# Designing a nanobody against a DUF4352 domain-containing protein

The target is a DUF4352 domain-containing protein from Micrococcus.

Target sequence: MAGLTTPDGESLIEFTINDISTEVTCTEPDPTAPENGSLVALEAELEVFPGADDQYVDGEILNGGRFRFIGEDGETFSGDLATLATYSCIPIADLLKTDIGEGEKSSGVILLDVPAESGVLLLEEPMSGNKWEWEL

Starting nanobody, numbered sequentially rather than by an antibody scheme: EVQLVESGGGLVQAGGSLRLSCAASGFTDNNRHPTWYRQAPGKEREWVAAILPGDLIFYADSVKGRFTISRDNSKNTVYLQMNSLKPEDTAVYYCNVRTGDPELEEDNYWGQGTQVTVSS

Co-folded model of the target and the binder:
């Protein structure tokens, strides 16, 4: 369980990464090859609570474009992890829906196009400076 | 029944322009993510331009700066504006739409293609 709260501790956004896999098999016909290297799948749950709009936060915190990759050598990869490959591999309906608002929740898969199968995924929320990391 | 119909192809001299259209019918919502592909004789089909969830727009390096993908949801139509055309752009251009609409049996649809020929 991770998320954003008000200073009083009231939840604005909660999310959970339930599983991470580097062995992704595409089920869509004619999937696009990854641009950066290979795909990683995160099984995620996301909930946006009342009050989030007033604080200018929403479910896009989990948008695939918000993730960064740090290689085993400590170097941050400069490319985007959201690529055409991350949207053409499995049905769109199975991808995590992040364009949700207050009182909504979703579950699904976040696909990321990473340069290596080992390293660290980094998610940073720019307003609060909160950071979350997952080892691959 | 879902249908995608491409139009706007033709013969054009190098340096010219064409505008392709992909008219969509049979979709029940606007949850559509179009990609233009092309296939030249004897080559594999390759993606050219895409509009993905979050209105992210992607272009292949070979067309970046020359081609523009856009859409008009009120007309259920996707466009590909192709400028500064080169003979290497000669191909059949295909419209592809991926959808998250649960009411449809398929989530990936193709048009029949439209021929673009760029003479030197």
């Amino acid at each position: 369980m991770a998320g954003l709260t008000t200073p009083d501790g009231e939840s604005l956004i909660e999310f959970t990464i339930n599983d991470i896999s580097t062995e992704v098999t595409c089920t869509e016909p004619d999937p696009t090859a990854p641009e950066n290297g290979s795909l990683v799948a995160l099984e995620a749950e996301l909930e946006v609570f009342p009050g989030a709009d007033d604080q200018y936060v929403d479910g896009e915190i989990l948008n695939g474009g918000r993730f960064r990759f740090i290689g085993e050598d400590g170097e941050t990869f400069s490319g985007d992890l959201a690529t055409l490959a991350t949207y053409s591999c499995i049905p769109i309906a199975d991808l995590l829906k992040t364009d949700i608002g207050e009182g909504e929740k979703s579950s699904g898969v976040i696909l990321l196009d990473v340069p290596a199968e080992s390293g660290v995924l980094l998610l940073e929320e720019p307003m609060s400076g909160n950071k979350w990391e997952w080892e691959l | 029944e879902v249908q995608l119909v491409e139009s706007g192809g033709g013969l054009v001299q190098a340096g010219g322009s064409l505008r392709l259209s992909c008219a969509a019918s049979g979709f029940t919502d606007n949850n559509r993510h179009p990609t233009w592909y092309r296939q030249a004789p004897g080559k594999e089909r390759e993606w050219v331009a895409a509009i993905l969830p979050g209105d992210l727009i992607f272009y292949a390096d070979s067309v970046k700066g020359r081609f523009t993908i856009s859409r008009d949801n009120s007309k259920n139509t996707v466009y590909l504006q192709m400028n500064s055309l080169k003979p290497e752009d000669t191909a059949v251009y295909y419209c592809n739409v991926r959808t998250g609409d649960p009411e449809l049996e398929e989530d990936n649809y193709w048009g029949q293609g439209t021929q673009v020929t760029v003479s030197s």

All structures and changes in binding described here are predictions, not measurements.

## CDR2 and the target's Leu84 and Tyr87

What does L52A do, shortening a CDR2 leucine that rests against the target's helical residues Leu84 and Tyr87? Predicted affinity rises, and this design becomes the template, the sequence on which further edits are made. Ala52 still touches Tyr87. The binder's Phe58 gains contact with Leu84 and Tyr87, and its Pro53 reaches target Ile92, so the smaller side chain probably lets its neighbours settle closer.

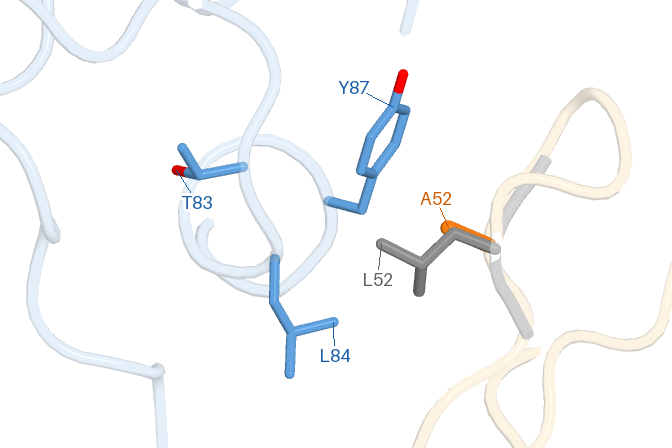
L52A beside target Thr83, Leu84 and Tyr87, with the old side chain gray, the new one orange and target residues blue. These views use one predicted model apiece and draw its polar contacts as dashes; the description keeps to bonds found in a majority of the models.

## CDR2 and CDR3

Binder Gly54 has no lasting target contact, and Asn108 in CDR3 only grazes the target's Glu28 and Pro29. What follows from G54R+N108Y? The pair raises predicted affinity, and both edits join the template. Arg54 forms a salt bridge with target Glu60, while Tyr108 lies against target Pro29 and Asp30 and hydrogen-bonds to the latter. Binder Pro53 loses its contact with Ile92. Either new side chain could explain the gain, and this design alone cannot separate them.

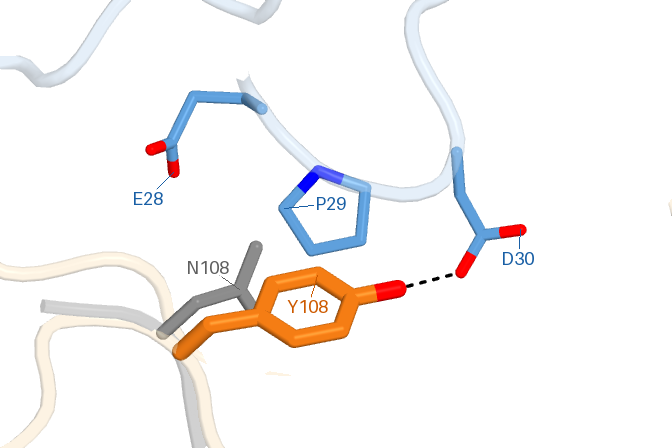
N108Y beside target Glu28, Pro29 and Asp30.

How does A52S+F58H fare, given that binder Ala52 touches target Tyr87 and binder Phe58 covers Ala82, Thr83, Leu84 and Tyr87? Predicted affinity falls steeply, and the template stands. The nanobody can no longer be placed reliably, so its contacts are unknown. Both edits add polarity against a largely hydrophobic patch, a plausible cause that cannot be pinned on either alone.

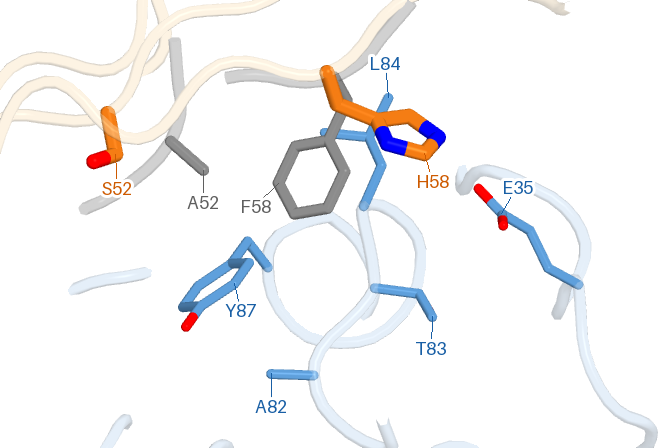
A52S+F58H laid onto the template's pose, near target Ala82, Thr83, Leu84 and Tyr87.

Binder Arg54 pairs with target Glu60. In CDR3, Arg98 forms a salt bridge with target Glu28, hydrogen-bonds to the backbone of Pro29 and Asp30, and touches Ser88. What happens with R54P+R98L? There is a large fall in predicted affinity, and neither edit is kept. No dependable complex emerges. Proline and leucine cannot supply arginine's charge or side-chain hydrogen bonds, which may account for the loss.

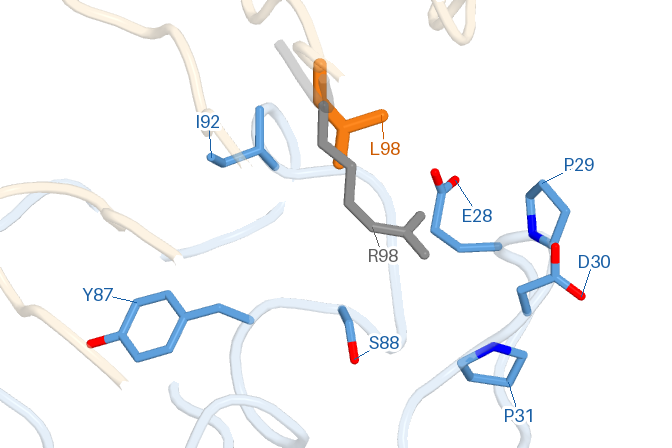
R98L among target Glu28, Pro29, Asp30 and Ser88.

What about G100K+D107I, where binder Gly100 brushes the target's Ile92 and Ala93 and binder Asp107 sits near the like-charged Glu28? Predicted affinity falls sharply, leaving the template unchanged and this design's placement uncertain. Lysine may crowd the target's helix, or isoleucine may suit the polar surroundings of Glu28 poorly, but there are no reliable contacts to decide between them.

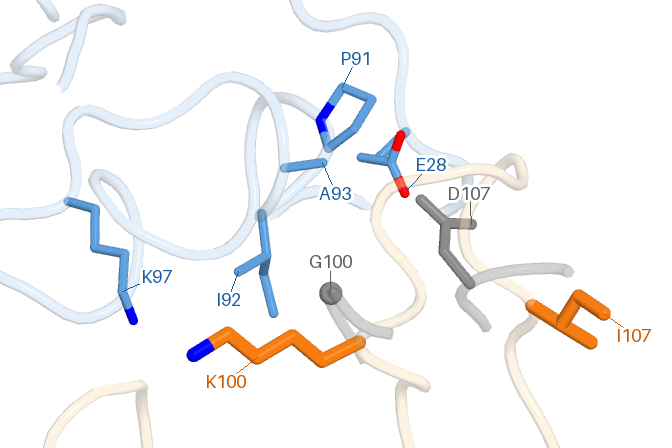
G100K+D107I with target Glu28, Pro91, Ile92, Ala93 and Lys97.

A52Y+R98P replaces the binder's alanine against target Tyr87 and its arginine against Ser88 and the loop from Glu28 to Asp30. Which way does the prediction move? Predicted affinity falls a long way, and the design is set aside with no trustworthy binding geometry. Tyrosine may be too large where alanine outperforms leucine, while proline removes the arginine's polar bonds and could distort CDR3.

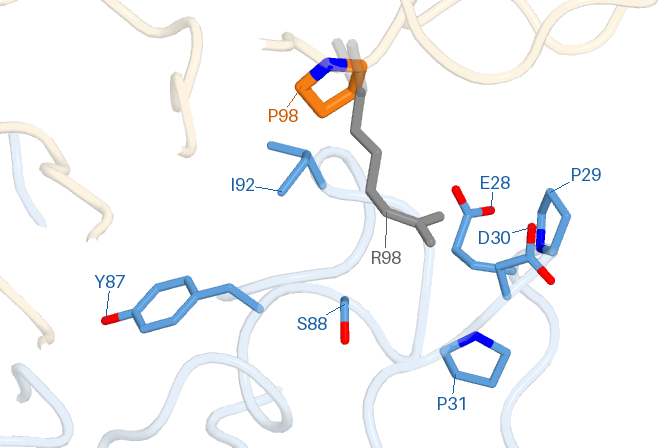
R98P near target Glu28, Pro29, Asp30 and Ser88.

## Polar residues around the rim

In CDR1, Asn31 makes only glancing contact with target Ile92. What comes of N31L, which puts a hydrophobic side chain there? This single edit brings a steep fall in predicted affinity, so Asn31 stays. The complex is too uncertain for contacts to explain why. Asparagine may support the shape of CDR1, since a residue can matter without touching much of the target.

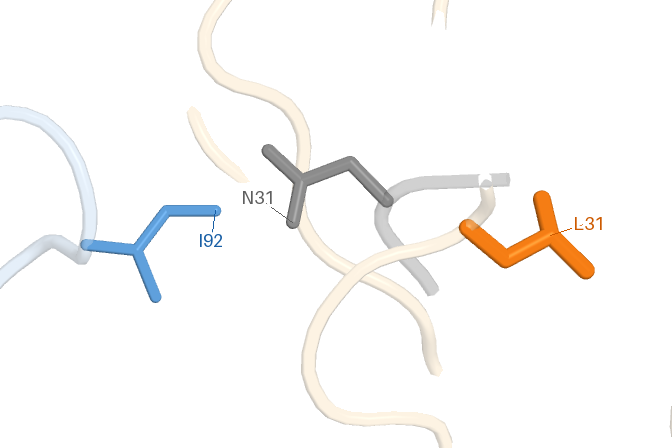
N31L next to target Ile92.

What if R54N exchanges the binder's salt-bridge partner for target Glu60 for a shorter, neutral residue? Predicted affinity holds about level, and the template keeps arginine. Asn54 merely skims target Glu60, Asn63, Thr98 and Asp99, while binder Pro53 regains contact with Ile92. The salt bridge thus appears dispensable, which suggests that Tyr108 matters more in G54R+N108Y.

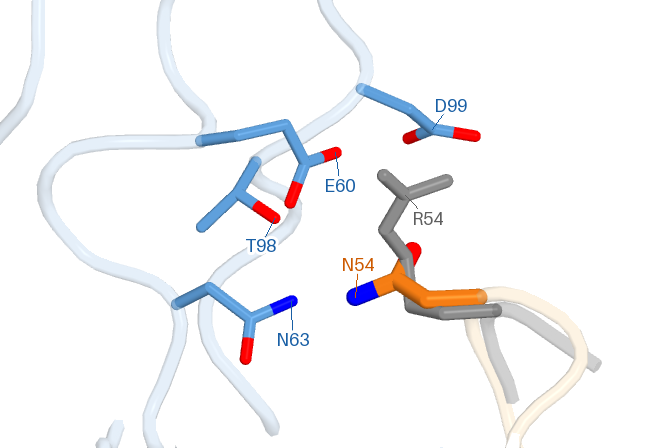
R54N with target Glu60, Asn63, Thr98 and Asp99.

Binder Asp107 holds its negative charge close to target Glu28. How does the neutral amide of D107N compare? Predicted affinity is essentially unchanged, and the edit is not adopted. Asn107 hydrogen-bonds to Glu28, but binder Arg54 loses its close packing against target Glu60. These changes may offset each other, or both may count for little.

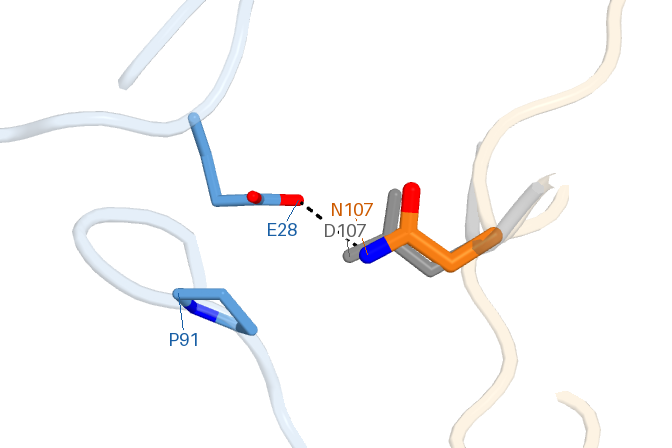
D107N beside target Glu28 and Pro91.

What is the effect of N30D, which adds a negative charge at a CDR1 asparagine with no persistent target contact? Predicted affinity stays about where it is, and so does the template. The binder's new aspartate also finds no steady partner, so this position probably lies outside the working interface.

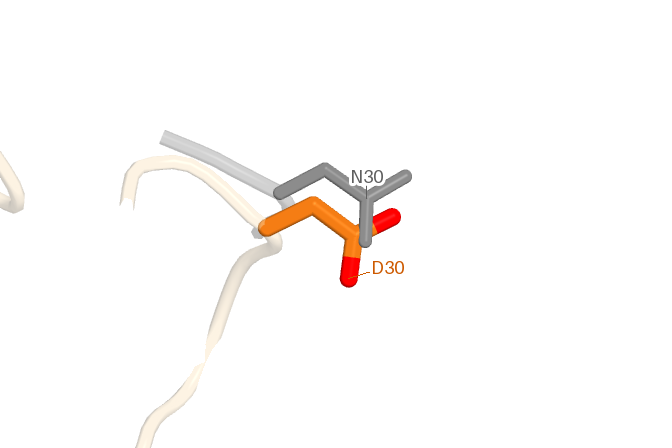
N30D, with no target residue near enough to be drawn.

## The aromatic side chains of CDR2 and CDR3

The binder's Phe58 ring spans target Ala82, Thr83, Leu84 and Tyr87. What does adding a hydroxyl through F58Y do? Predicted affinity falls, and phenylalanine remains. Tyr58 hydrogen-bonds to the backbone of Ala82 and still lies against the rest of the patch. The new bond may not repay the cost of stripping water from the hydroxyl.

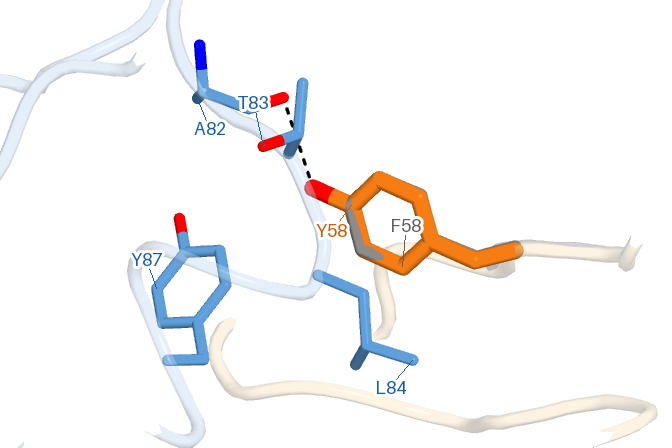
F58Y against target Ala82, Thr83, Leu84 and Tyr87.

Binder Tyr108 rests on target Pro29 and Asp30 and hydrogen-bonds to Asp30. How does Y108R fare beside this acidic loop? The fall in predicted affinity is large, and tyrosine stays. Arg108 touches Pro29 and bonds to its backbone but lets go of Asp30. Meanwhile, binder Arg98 shifts its hydrogen bonds from the backbone of target Pro29 and Asp30 to that of Tyr87 and Ile90, and loses its packing against Ser88. The tyrosine probably both holds the loop and helps position Arg98.

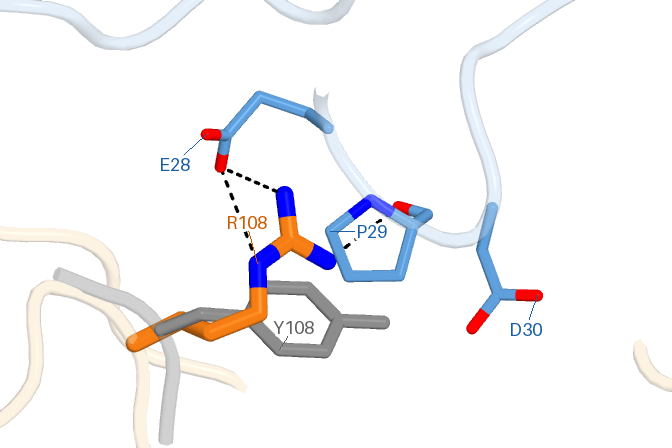
Y108R beside target Glu28, Pro29 and Asp30.

## CDR1 and the target's helical surface

Binder His33 leans on target Ile92. What happens when H33L swaps its polar ring for an aliphatic side chain? Predicted affinity rises, and Leu33 enters the template. It contacts target Leu84 and Tyr87 instead of Ile92, while binder Pro53 gives up contact with Tyr87. Leucine likely fits the hydrophobic patch that Phe58 already helps cover.

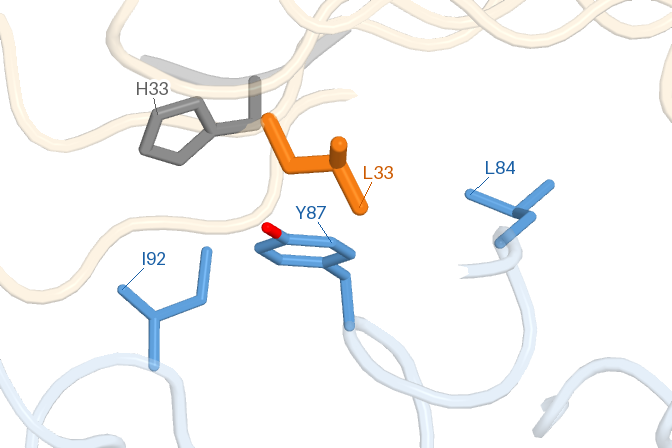
H33L among target Leu84, Tyr87 and Ile92.

And what of T35L, at a nearby binder threonine that lightly touches target Leu84? Predicted affinity falls heavily, so Thr35 is retained. Leu35 makes no more of Leu84 than threonine does. Binder Pro53 regains Tyr87, but framework Trp47 loses target Thr32, and binder Arg98 loses its Glu28 salt bridge and Ser88 contact. The extra bulk seems to disturb other residues without adding useful packing of its own.

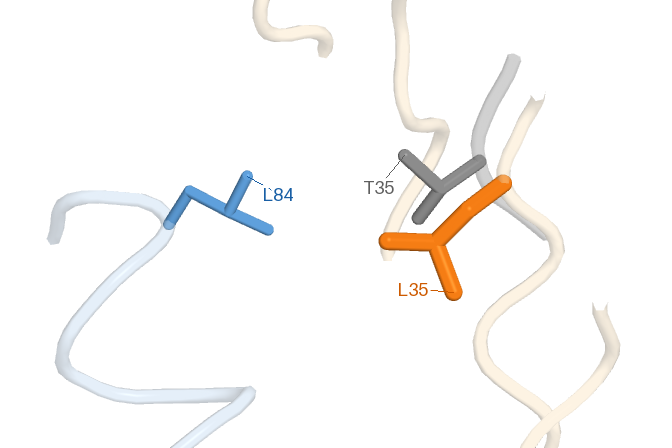
T35L next to target Leu84.

## CDR3 and the CDR2 phenylalanine

F58Y+G100V alters the binder's ring over target Ala82, Thr83, Leu84 and Tyr87, along with the glycine that skirts Ile92 and Ala93. How does the combination do? Predicted affinity falls far below the template's, and both edits are dropped. Tyr58 keeps the ring's contacts and bonds to the Ala82 backbone, while Val100 presses against Ile92 and Ala93. Target Tyr87 gains binder Pro53 but loses Leu56. F58Y is unfavorable alone on the earlier template, so valine may add to the loss, though its share is not isolated.

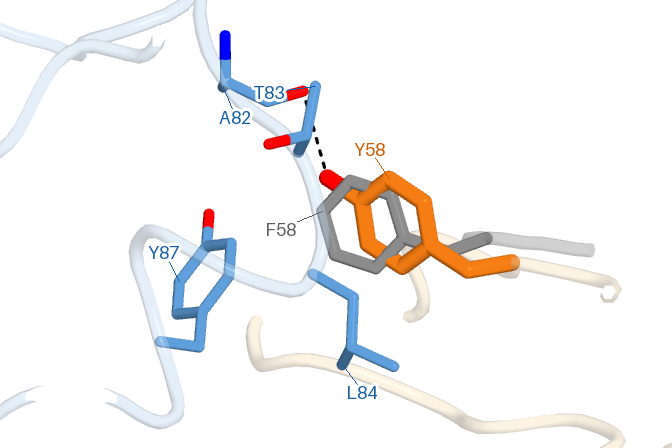
F58Y with target Ala82, Thr83, Leu84 and Tyr87.

With Leu33 in the template, binder Asp107 still sits near target Glu28. What does D107N do in this setting? Predicted affinity again shows no real change, and aspartate stays. Asn107 forms the same hydrogen bond to Glu28, this time with no contact lost elsewhere. The like charges therefore probably cost little, perhaps because water screens them.

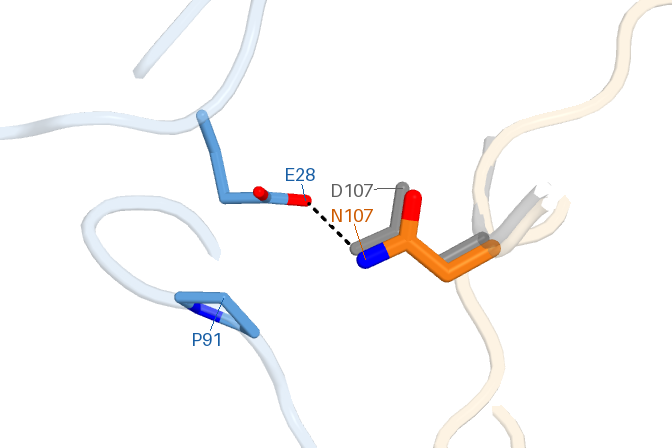
D107N near target Glu28 and Pro91.

What does G100N do, giving a polar side chain to the binder glycine that just reaches target Ile92 and Ala93? Predicted affinity falls, and the template keeps Gly100. Asn100 sits against both residues, and binder Arg54 gains a salt bridge to target Asp99, but binder Arg98 loses contact with Ile92. CDR3 may need glycine's small size or backbone freedom here, which would also fit the designs containing G100K and G100V.

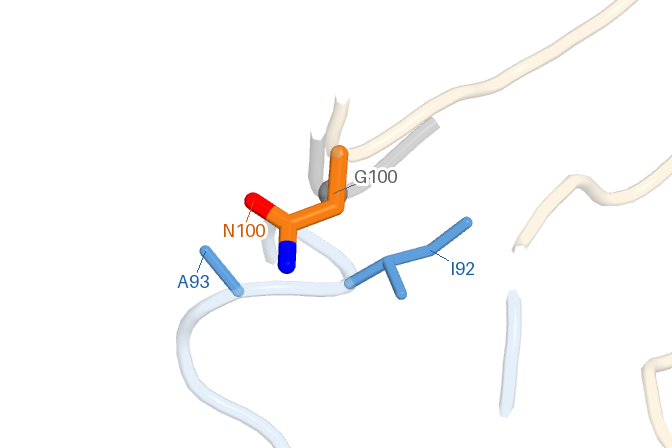
G100N beside target Ile92 and Ala93.

## The whole interface

The best design overall is H33L+L52A+G54R+N108Y. Its predicted affinity is far above that of the starting nanobody, and its interface is modelled with confidence.

Final sequence: EVQLVESGGGLVQAGGSLRLSCAASGFTDNNRLPTWYRQAPGKEREWVAAIAPRDLIFYADSVKGRFTISRDNSKNTVYLQMNSLKPEDTAVYYCNVRTGDPELEEDYYWGQGTQVTVSS

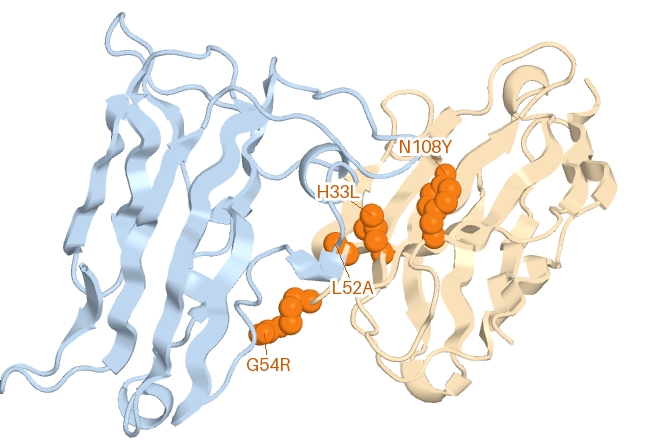
The final complex, with the target pale blue, the binder pale orange and the side chains that differ from the start as orange spheres.

The predictions favor a well-fitted nonpolar cover for the target's Leu84 and Tyr87. The binder supplies it with leucine at 33, a small alanine at 52 and phenylalanine rather than tyrosine at 58, supported by Trp47, Ala50 and Leu56. At the target's loop from Glu28 to Asp30, they favor binder Tyr108 for its ring and hydrogen bond. They also appear to favor Arg98 for its salt bridge and backbone bonds, although it is only ever replaced alongside another edit.

Binder positions 30, 54 and 107 tolerate the polar swaps tried, so adjusting charge there is expected to gain little. The predictions argue against leucine at 31 or 35, a side chain at 100, added polarity at 58 and arginine at 108. An extra hydrogen bond or contact does not by itself raise predicted affinity, and edits that pull Arg98 from its target partners are best avoided.